Reading a minibinder interface on a Dyella DUF465 protein

A tryptophan stands out on the helical surface of the DUF465 domain-containing protein from Dyella, its broad ring set among leucines and charged side chains. This protein is the target of a 73-residue minibinder.

Target sequence: MHVIAELEQRLRDSRRLMALEEEHLRRVRDAGLDSTDAEWLLELRRRYIERLESRHDHIVARRMTAHANANVPLSTVSNEEVPQPQGISSHTV

Starting binder sequence: MSEKEKKIEKAKIQAFGSQYLISILEDGFLDTPEVKERFKKYLNNPLKELEKVGLEDDESAKAAKEVLKELNQ

The two are predicted to dock like this:
Amino acid sequence: MHVIAELEQRLRDSRRLMALEEEHLRRVRDAGLDSTDAEWLLELRRRYIERLESRHDHIVARRMTAHANANVPLSTVSNEEVPQPQGISSHTV
Amino acid sequence: MSEKEKKIEKAKIQAFGSQYLISILEDGFLDTPEVKERFKKYLNNPLKELEKVGLEDDESAKAAKEVLKELNQ
Repeated sequence: MHVIAELEQRLRDSRRLMALEEEHLRRVRDAGLDSTDAEWLLELRRRYIERLESRHDHIVARRMTAHANANVPLSTVSNEEVPQPQGISSHTV
Repeated sequence: MSEKEKKIEKAKIQAFGSQYLISILEDGFLDTPEVKERFKKYLNNPLKELEKVGLEDDESAKAAKEVLKELNQ
């Protein structure tokens, strides 16, 4: 539960930081400085965001799979809050 | 602007980026010896320039010092 919210907060923060890192790169270039390290820093940020997005998508998919399995009709299960309670229905197969 | 003032401004600009490093250290992909060593070099050079002119307490220098502490752990 809070793992997903934590990842979403890290994504928001990292996207904000990427905008600052882009401004940093602009300032380095405007000052006539070598920009190789600033470009490298920005690339690390992009990779980090991609990694966070992948972890977020993976955990969300696992939660959806666990929810679908709880709705299997073999036995009545406790109601999950997402769609409708499936534990009352006796769907097979 | 004098050459000394240009060096100080360059050092402040380079040290500015240090504030973003902490979130990178939380991910094992980005927390590698190669990444750490490159960040140490990126921060140590401007930090030394600022210290040479008595600006070790500037906000950019303080930020770089904090990140270097994390990198050296």

Every structure here, and every gain, loss or tie, is computed rather than measured. Each design mutates the running best, initially the starting binder.

Problem: What follows from mutating binder tyrosine 20 to histidine in helix 2 and arginine 38 to leucine in helix 3?

Solution: Predicted binding is weaker. Tyr20 originally lies against target Leu17, Leu20 and Glu21, while Arg38 forms a salt bridge with target Asp37 and leans on Trp40. Leucine cannot supply that charge, but the variant has no reliable placement, and neither mutation can be blamed alone.

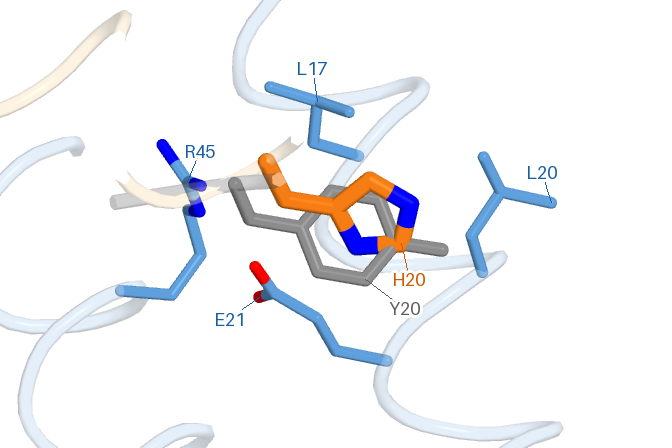
Binder tyrosine 20 to histidine, with the old side chain gray, the new one orange and target Leu17, Leu20, Glu21 and Arg45 blue. In every panel, a dashed line is a polar contact in that particular model; the text counts only contacts that most of the models share.

Problem: How does the binder fare with serine 23 to asparagine in helix 2 and arginine 38 to valine?

Solution: It is predicted to bind more weakly, and its pose is uncertain. Ser23 only grazes the target beforehand. Valine cannot keep the salt bridge to target Asp37, a plausible cost, though asparagine may contribute.

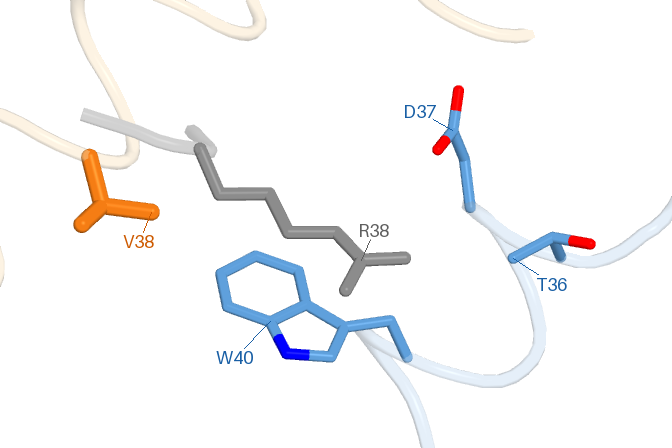
Binder arginine 38 to valine, beside target Thr36, Asp37 and Trp40.

Problem: What does tyrosine 20 to asparagine do alone?

Solution: Predicted binding is about the same, so the starting binder stays. The ring seems dispensable at this stage, but without a dependable pose, contacts cannot explain why.

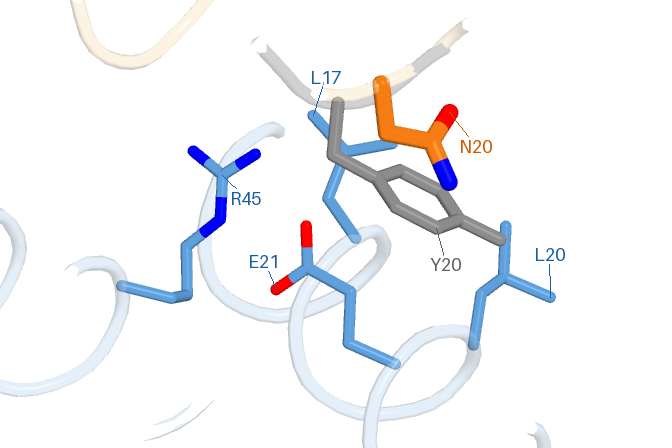
Binder tyrosine 20 to asparagine, near target Leu17, Leu20, Glu21 and Arg45.

Problem: What comes of glutamine 14 to tyrosine in helix 1, phenylalanine 29 to methionine in a loop and valine 35 to aspartate in helix 3?

Solution: Predicted binding is stronger, and all three enter the running best. Where Gln14 merely brushes target His24, Tyr14 meets target Val28 and hydrogen bonds to the backbone of Asp34. Position 29 trades target Arg47 and Arg51 for Leu44, Arg45 and Tyr48, whose nonpolar portions may suit flexible methionine. Asp35 keeps valine's contact with target Trp40. The credit belongs to the set.

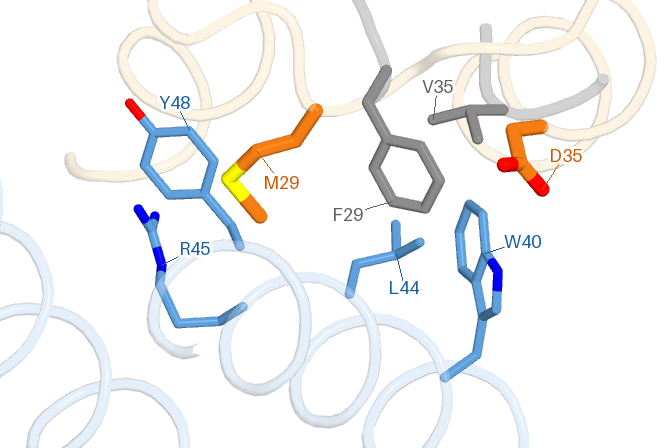
Binder phenylalanine 29 to methionine and valine 35 to aspartate, with the old binder overlaid on the new pose near target Trp40, Leu44, Arg45 and Tyr48.

Problem: What happens with phenylalanine 39 to methionine in helix 3?

Solution: This mutation weakens predicted binding. Phe39 touches target Trp40 and Leu41, whereas Met39 retains only Trp40. A rigid phenyl ring probably fits this hydrophobic patch better than a flexible chain.

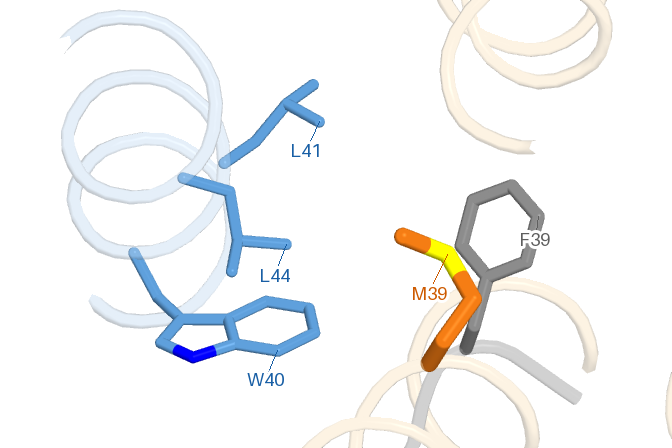
Binder phenylalanine 39 to methionine, beside target Trp40, Leu41 and Leu44.

Problem: How do tyrosine 14 to phenylalanine, aspartate 27 to tryptophan in helix 2 and tyrosine 42 to asparagine in helix 3 combine?

Solution: They give weaker predicted binding and no trustworthy pose. In the running best, Tyr14 hydrogen bonds to target Asp34, Asp27 pairs with target Arg45, and Tyr42 hydrogen bonds to target His24. Removing the hydroxyls and the charge may undo these polar links.

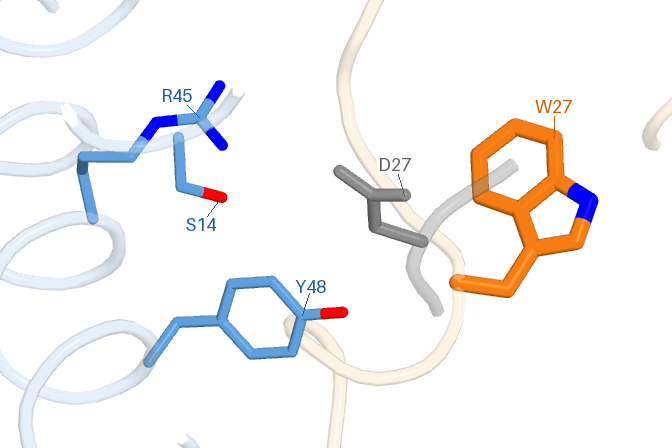
Binder aspartate 27 to tryptophan, near target Ser14, Arg45 and Tyr48.

Problem: What about serine 23 to leucine with methionine 29 to glutamate?

Solution: Predicted binding is far weaker, and the new contacts are uncertain. Leucine cannot make the hydrogen bond that Ser23 now offers target Arg45, and glutamate would bring a charge beside target Leu44. Either could be costly.

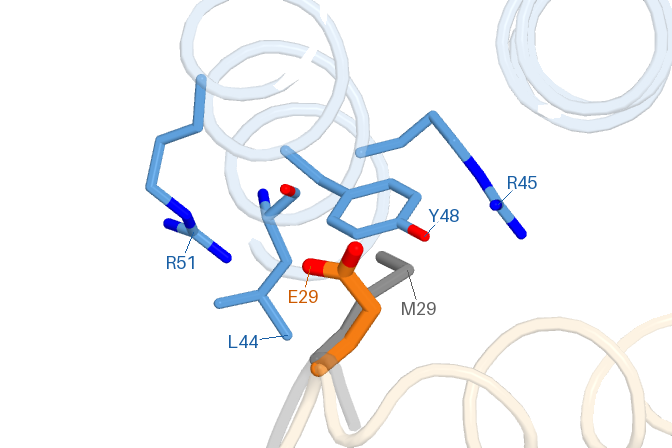
Binder methionine 29 to glutamate, overlaid on the earlier pose near target Leu44, Arg45, Tyr48 and Arg51.

Problem: Where do the loop mutations leucine 30 to alanine and aspartate 31 to proline lead, together with phenylalanine 39 to isoleucine?

Solution: They lead to weaker predicted binding, with no settled pose. Beforehand, Leu30 and Phe39 rest on target Trp40, and Asp31 forms a salt bridge with target Arg51. Smaller side chains may cover the tryptophan less well, while proline removes a charge and constrains the loop.

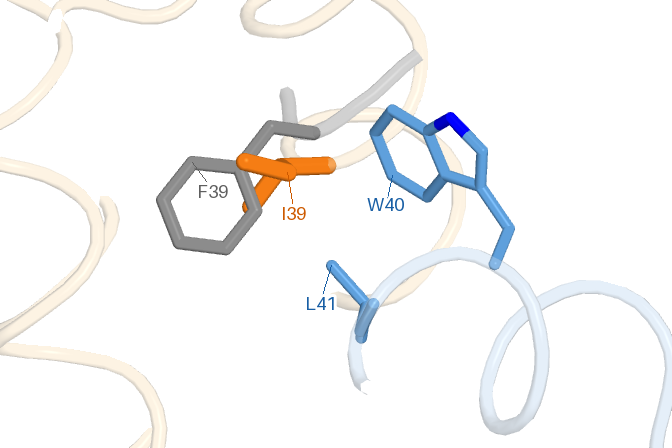
Binder phenylalanine 39 to isoleucine, beside target Trp40 and Leu41.

Problem: What results from phenylalanine 16 to tyrosine in a loop, isoleucine 24 to tryptophan in helix 2 and phenylalanine 39 to tryptophan?

Solution: Binding is predicted to be much weaker. Phe16 lies along target Glu23, His24 and Arg27, Ile24 skims target Leu41, and Phe39 meets target Trp40 and Leu41. Enlarging all three may crowd the interface, though no reliable pose confirms this.

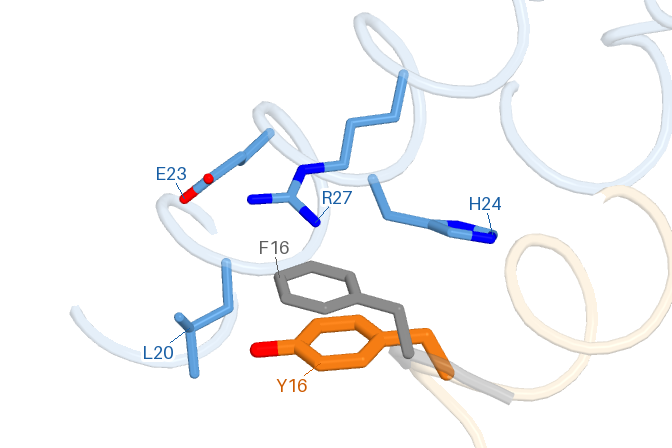
Binder phenylalanine 16 to tyrosine, near target Leu20, Glu23, His24 and Arg27.

Problem: How does helix 3 respond to aspartate 35 to glycine and tyrosine 42 to glutamine?

Solution: Predicted binding weakens, and the placement becomes doubtful. Asp35 contacts target Trp40, while Tyr42 reaches target His24, Asp37 and Leu41. Glycine may loosen the helix, and glutamine lacks the ring's packing surface.

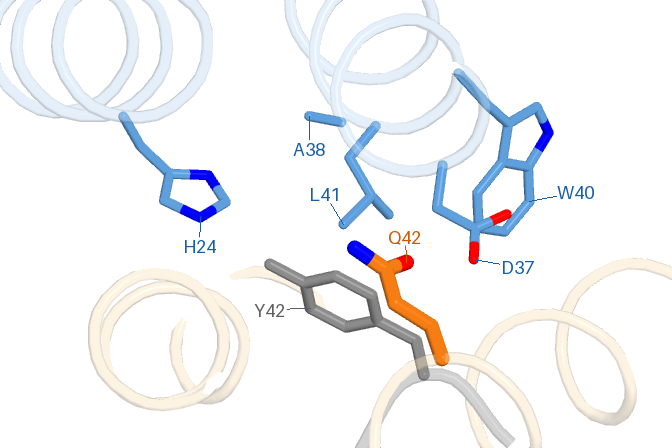
Binder tyrosine 42 to glutamine, near target His24, Asp37, Trp40 and Leu41.

Problem: What is the effect of isoleucine 24 to valine alone?

Solution: Stronger predicted binding makes this the running best. Both side chains only skim target Leu41 and Arg45, so local contacts explain little. Elsewhere, binder Tyr14 gains a backbone hydrogen bond to target His24 and contact with Leu33, though binder Phe39 leaves target Leu41. The smaller residue may let the binder settle differently.

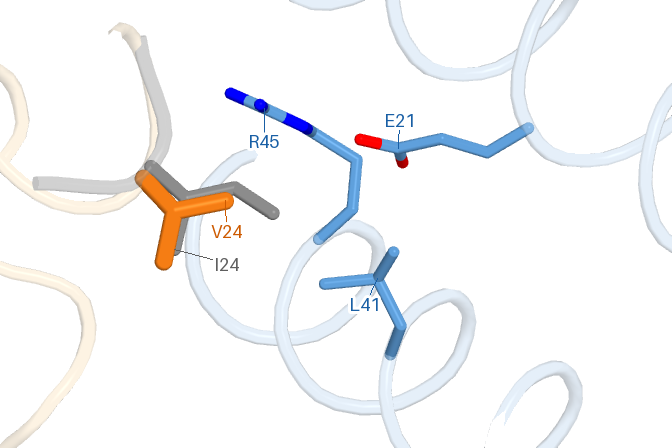
Binder isoleucine 24 to valine, near target Glu21, Leu41 and Arg45.

Problem: What follows from tyrosine 20 to methionine with glutamate 70 to leucine in helix 4?

Solution: Predicted binding is far weaker. Position 20 shifts from target Leu17 and Leu20 to Glu21, His24 and Leu41, and binder Tyr14 loses its hydrogen bonds to target His24 and Asp34. That disturbance may matter. Position 70 makes no lasting contact either way, but could affect the fold.

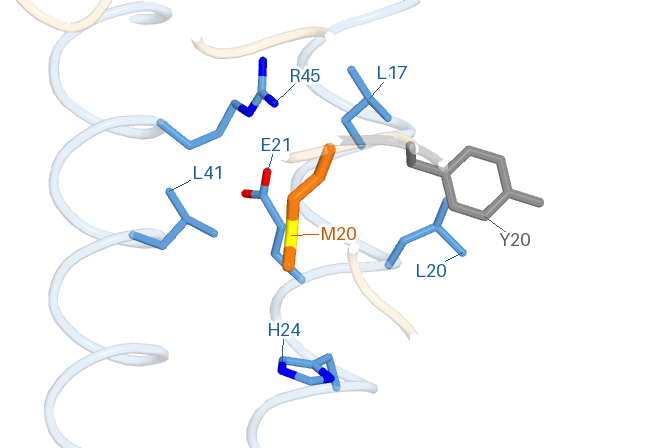
Binder tyrosine 20 to methionine, among target Leu17, Leu20, Glu21, His24 and Leu41.

Problem: How do the loop mutations phenylalanine 16 to glycine and aspartate 31 to glutamate fare?

Solution: They strengthen predicted binding, and both are kept. Asp31 has by now no steady partner, whereas the longer Glu31 reaches target Arg51 for a salt bridge. Gly16 gives up the ring's packing and only brushes target His24. Added reach, backbone freedom or both could explain the gain.

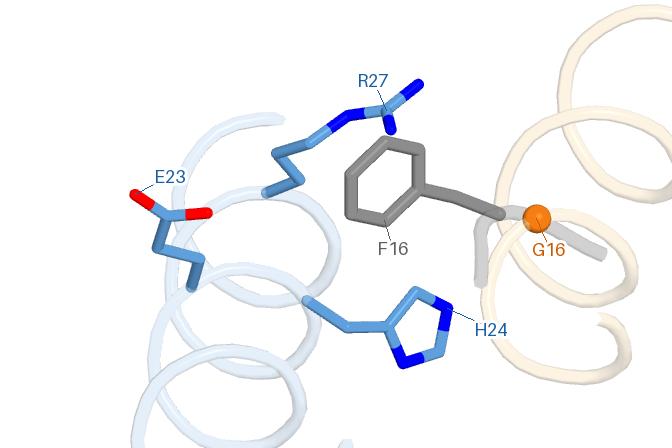
Binder phenylalanine 16 to glycine, beside target Glu23, His24 and Arg27.

Problem: What comes of leucine 30 to isoleucine with proline 46 to valine in helix 3?

Solution: The pair joins the running best, with stronger predicted binding. Neither new residue steadily touches the target, and position 30 lets go of target Trp40, so the benefit appears indirect. Replacing proline may regularize the helix. Binder Ile13 gains target Arg27 and Ala31, while binder Tyr14 switches a hydrogen bond from target Asp34 to Asp37.

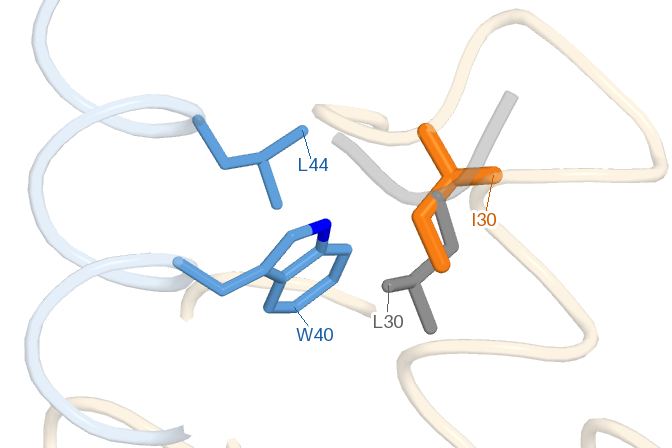
Binder leucine 30 to isoleucine, near target Trp40 and Leu44.

Problem: What happens with glycine 16 to proline and methionine 29 to phenylalanine?

Solution: Predicted binding is essentially unchanged, and neither is kept. Pro16 rests on target His24. Phe29 covers target Leu44, Arg45 and Tyr48 as methionine does, adding Leu41 but losing a backbone hydrogen bond to Arg51. This patch seems to accept either hydrophobic side chain.

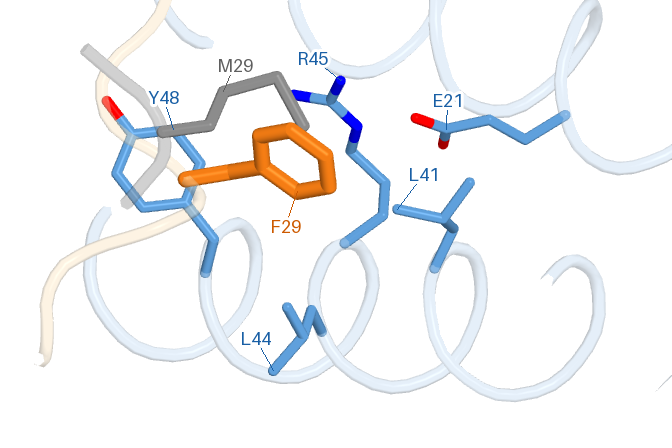
Binder methionine 29 to phenylalanine, with the old binder overlaid on the new pose near target Leu41, Leu44, Arg45 and Tyr48.

Problem: What about tyrosine 20 to tryptophan with phenylalanine 39 to asparagine?

Solution: Much weaker binding is predicted. Both positions keep their partners, and binder Asp35 loses target Trp40, which hardly explains so large a drop. Small, polar asparagine may cover Trp40 poorly, but the bulkier binder Trp20 could share the blame.

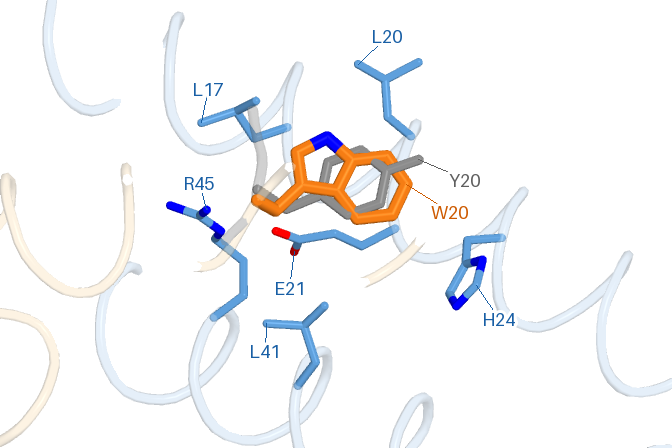
Binder tyrosine 20 to tryptophan, among target Leu20, Glu21, His24 and Leu41.

Problem: How do tyrosine 20 to histidine and glutamate 31 to aspartate combine?

Solution: Predicted binding stays roughly level, and the running best stands. His20 keeps target Leu20 and exchanges Glu21, His24 and Leu41 for Leu17. Asp31 preserves the salt bridge to target Arg51, suggesting that either acid can serve in this setting.

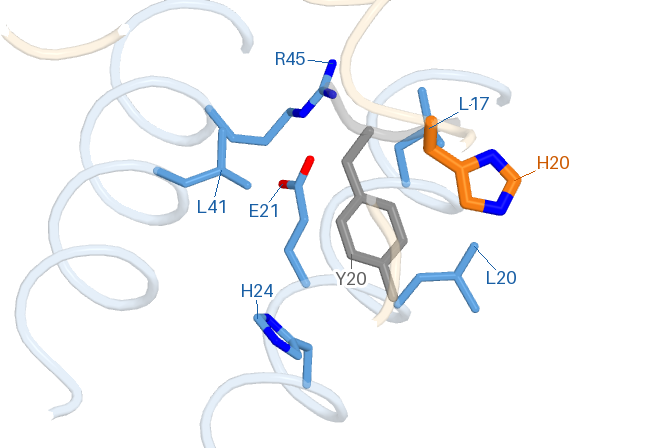
Binder tyrosine 20 to histidine, among target Leu17, Leu20, Glu21, His24 and Leu41.

Problem: What results from tyrosine 14 to serine and methionine 29 to aspartate?

Solution: The prediction is weaker binding. Ser14 loses tyrosine's hydrogen bonds to target His24 and Asp37. Asp29 gains a salt bridge with target Arg45 but abandons Leu44 and Arg51. The new charge pair apparently cannot repay the combined losses.

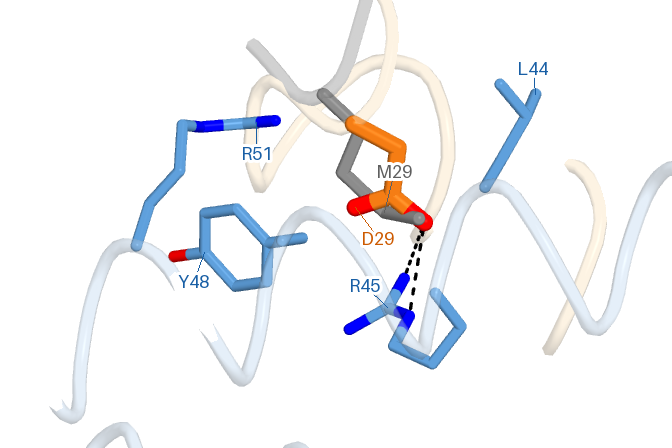
Binder methionine 29 to aspartate, beside target Leu44, Arg45, Tyr48 and Arg51.

The best design overall carries Tyr14, Gly16, Val24, Met29, Ile30, Glu31, Asp35 and Val46, and its predicted binding is far stronger than the starting binder's, with a confidently modelled interface.

Final binder sequence: MSEKEKKIEKAKIYAGGSQYLISVLEDGMIETPEDKERFKKYLNNVLKELEKVGLEDDESAKAAKEVLKELNQ

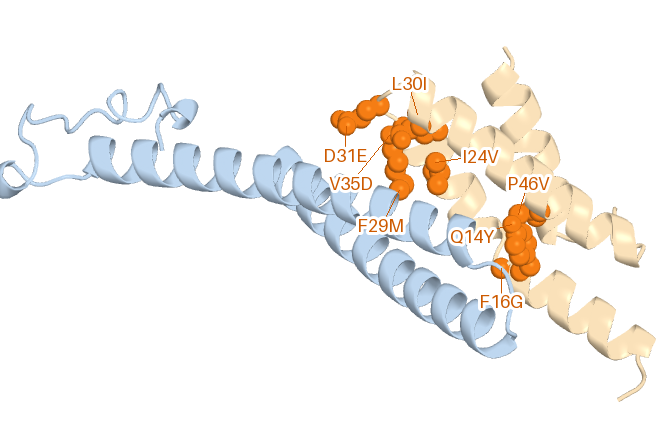
The final complex, with the target pale blue, the binder pale orange and side chains that differ from the start as orange spheres.

Around target Trp40, the predictions favor phenylalanine at binder position 39, supported by Arg38 and Tyr42, which also engage target Asp37. Against target Leu44, Arg45 and Tyr48, they favor methionine or phenylalanine at binder position 29. Near target His24, they favor hydrophobic Ile13 and hydrogen-bonding Tyr14 on the binder. Binder Ser23 and an acid at position 31 provide polar partners for target Arg45 and Arg51, respectively, and compact valine suits binder position 24. Binder position 20 is less clear, since asparagine and histidine each appear in a design that ties.

The predictions disfavor methionine at binder position 39. With less certainty, because these mutations come in groups, they also discourage other replacements there, an acid at position 29, removing binder Tyr14, Arg38 or Tyr42, and enlarging several interface side chains at once.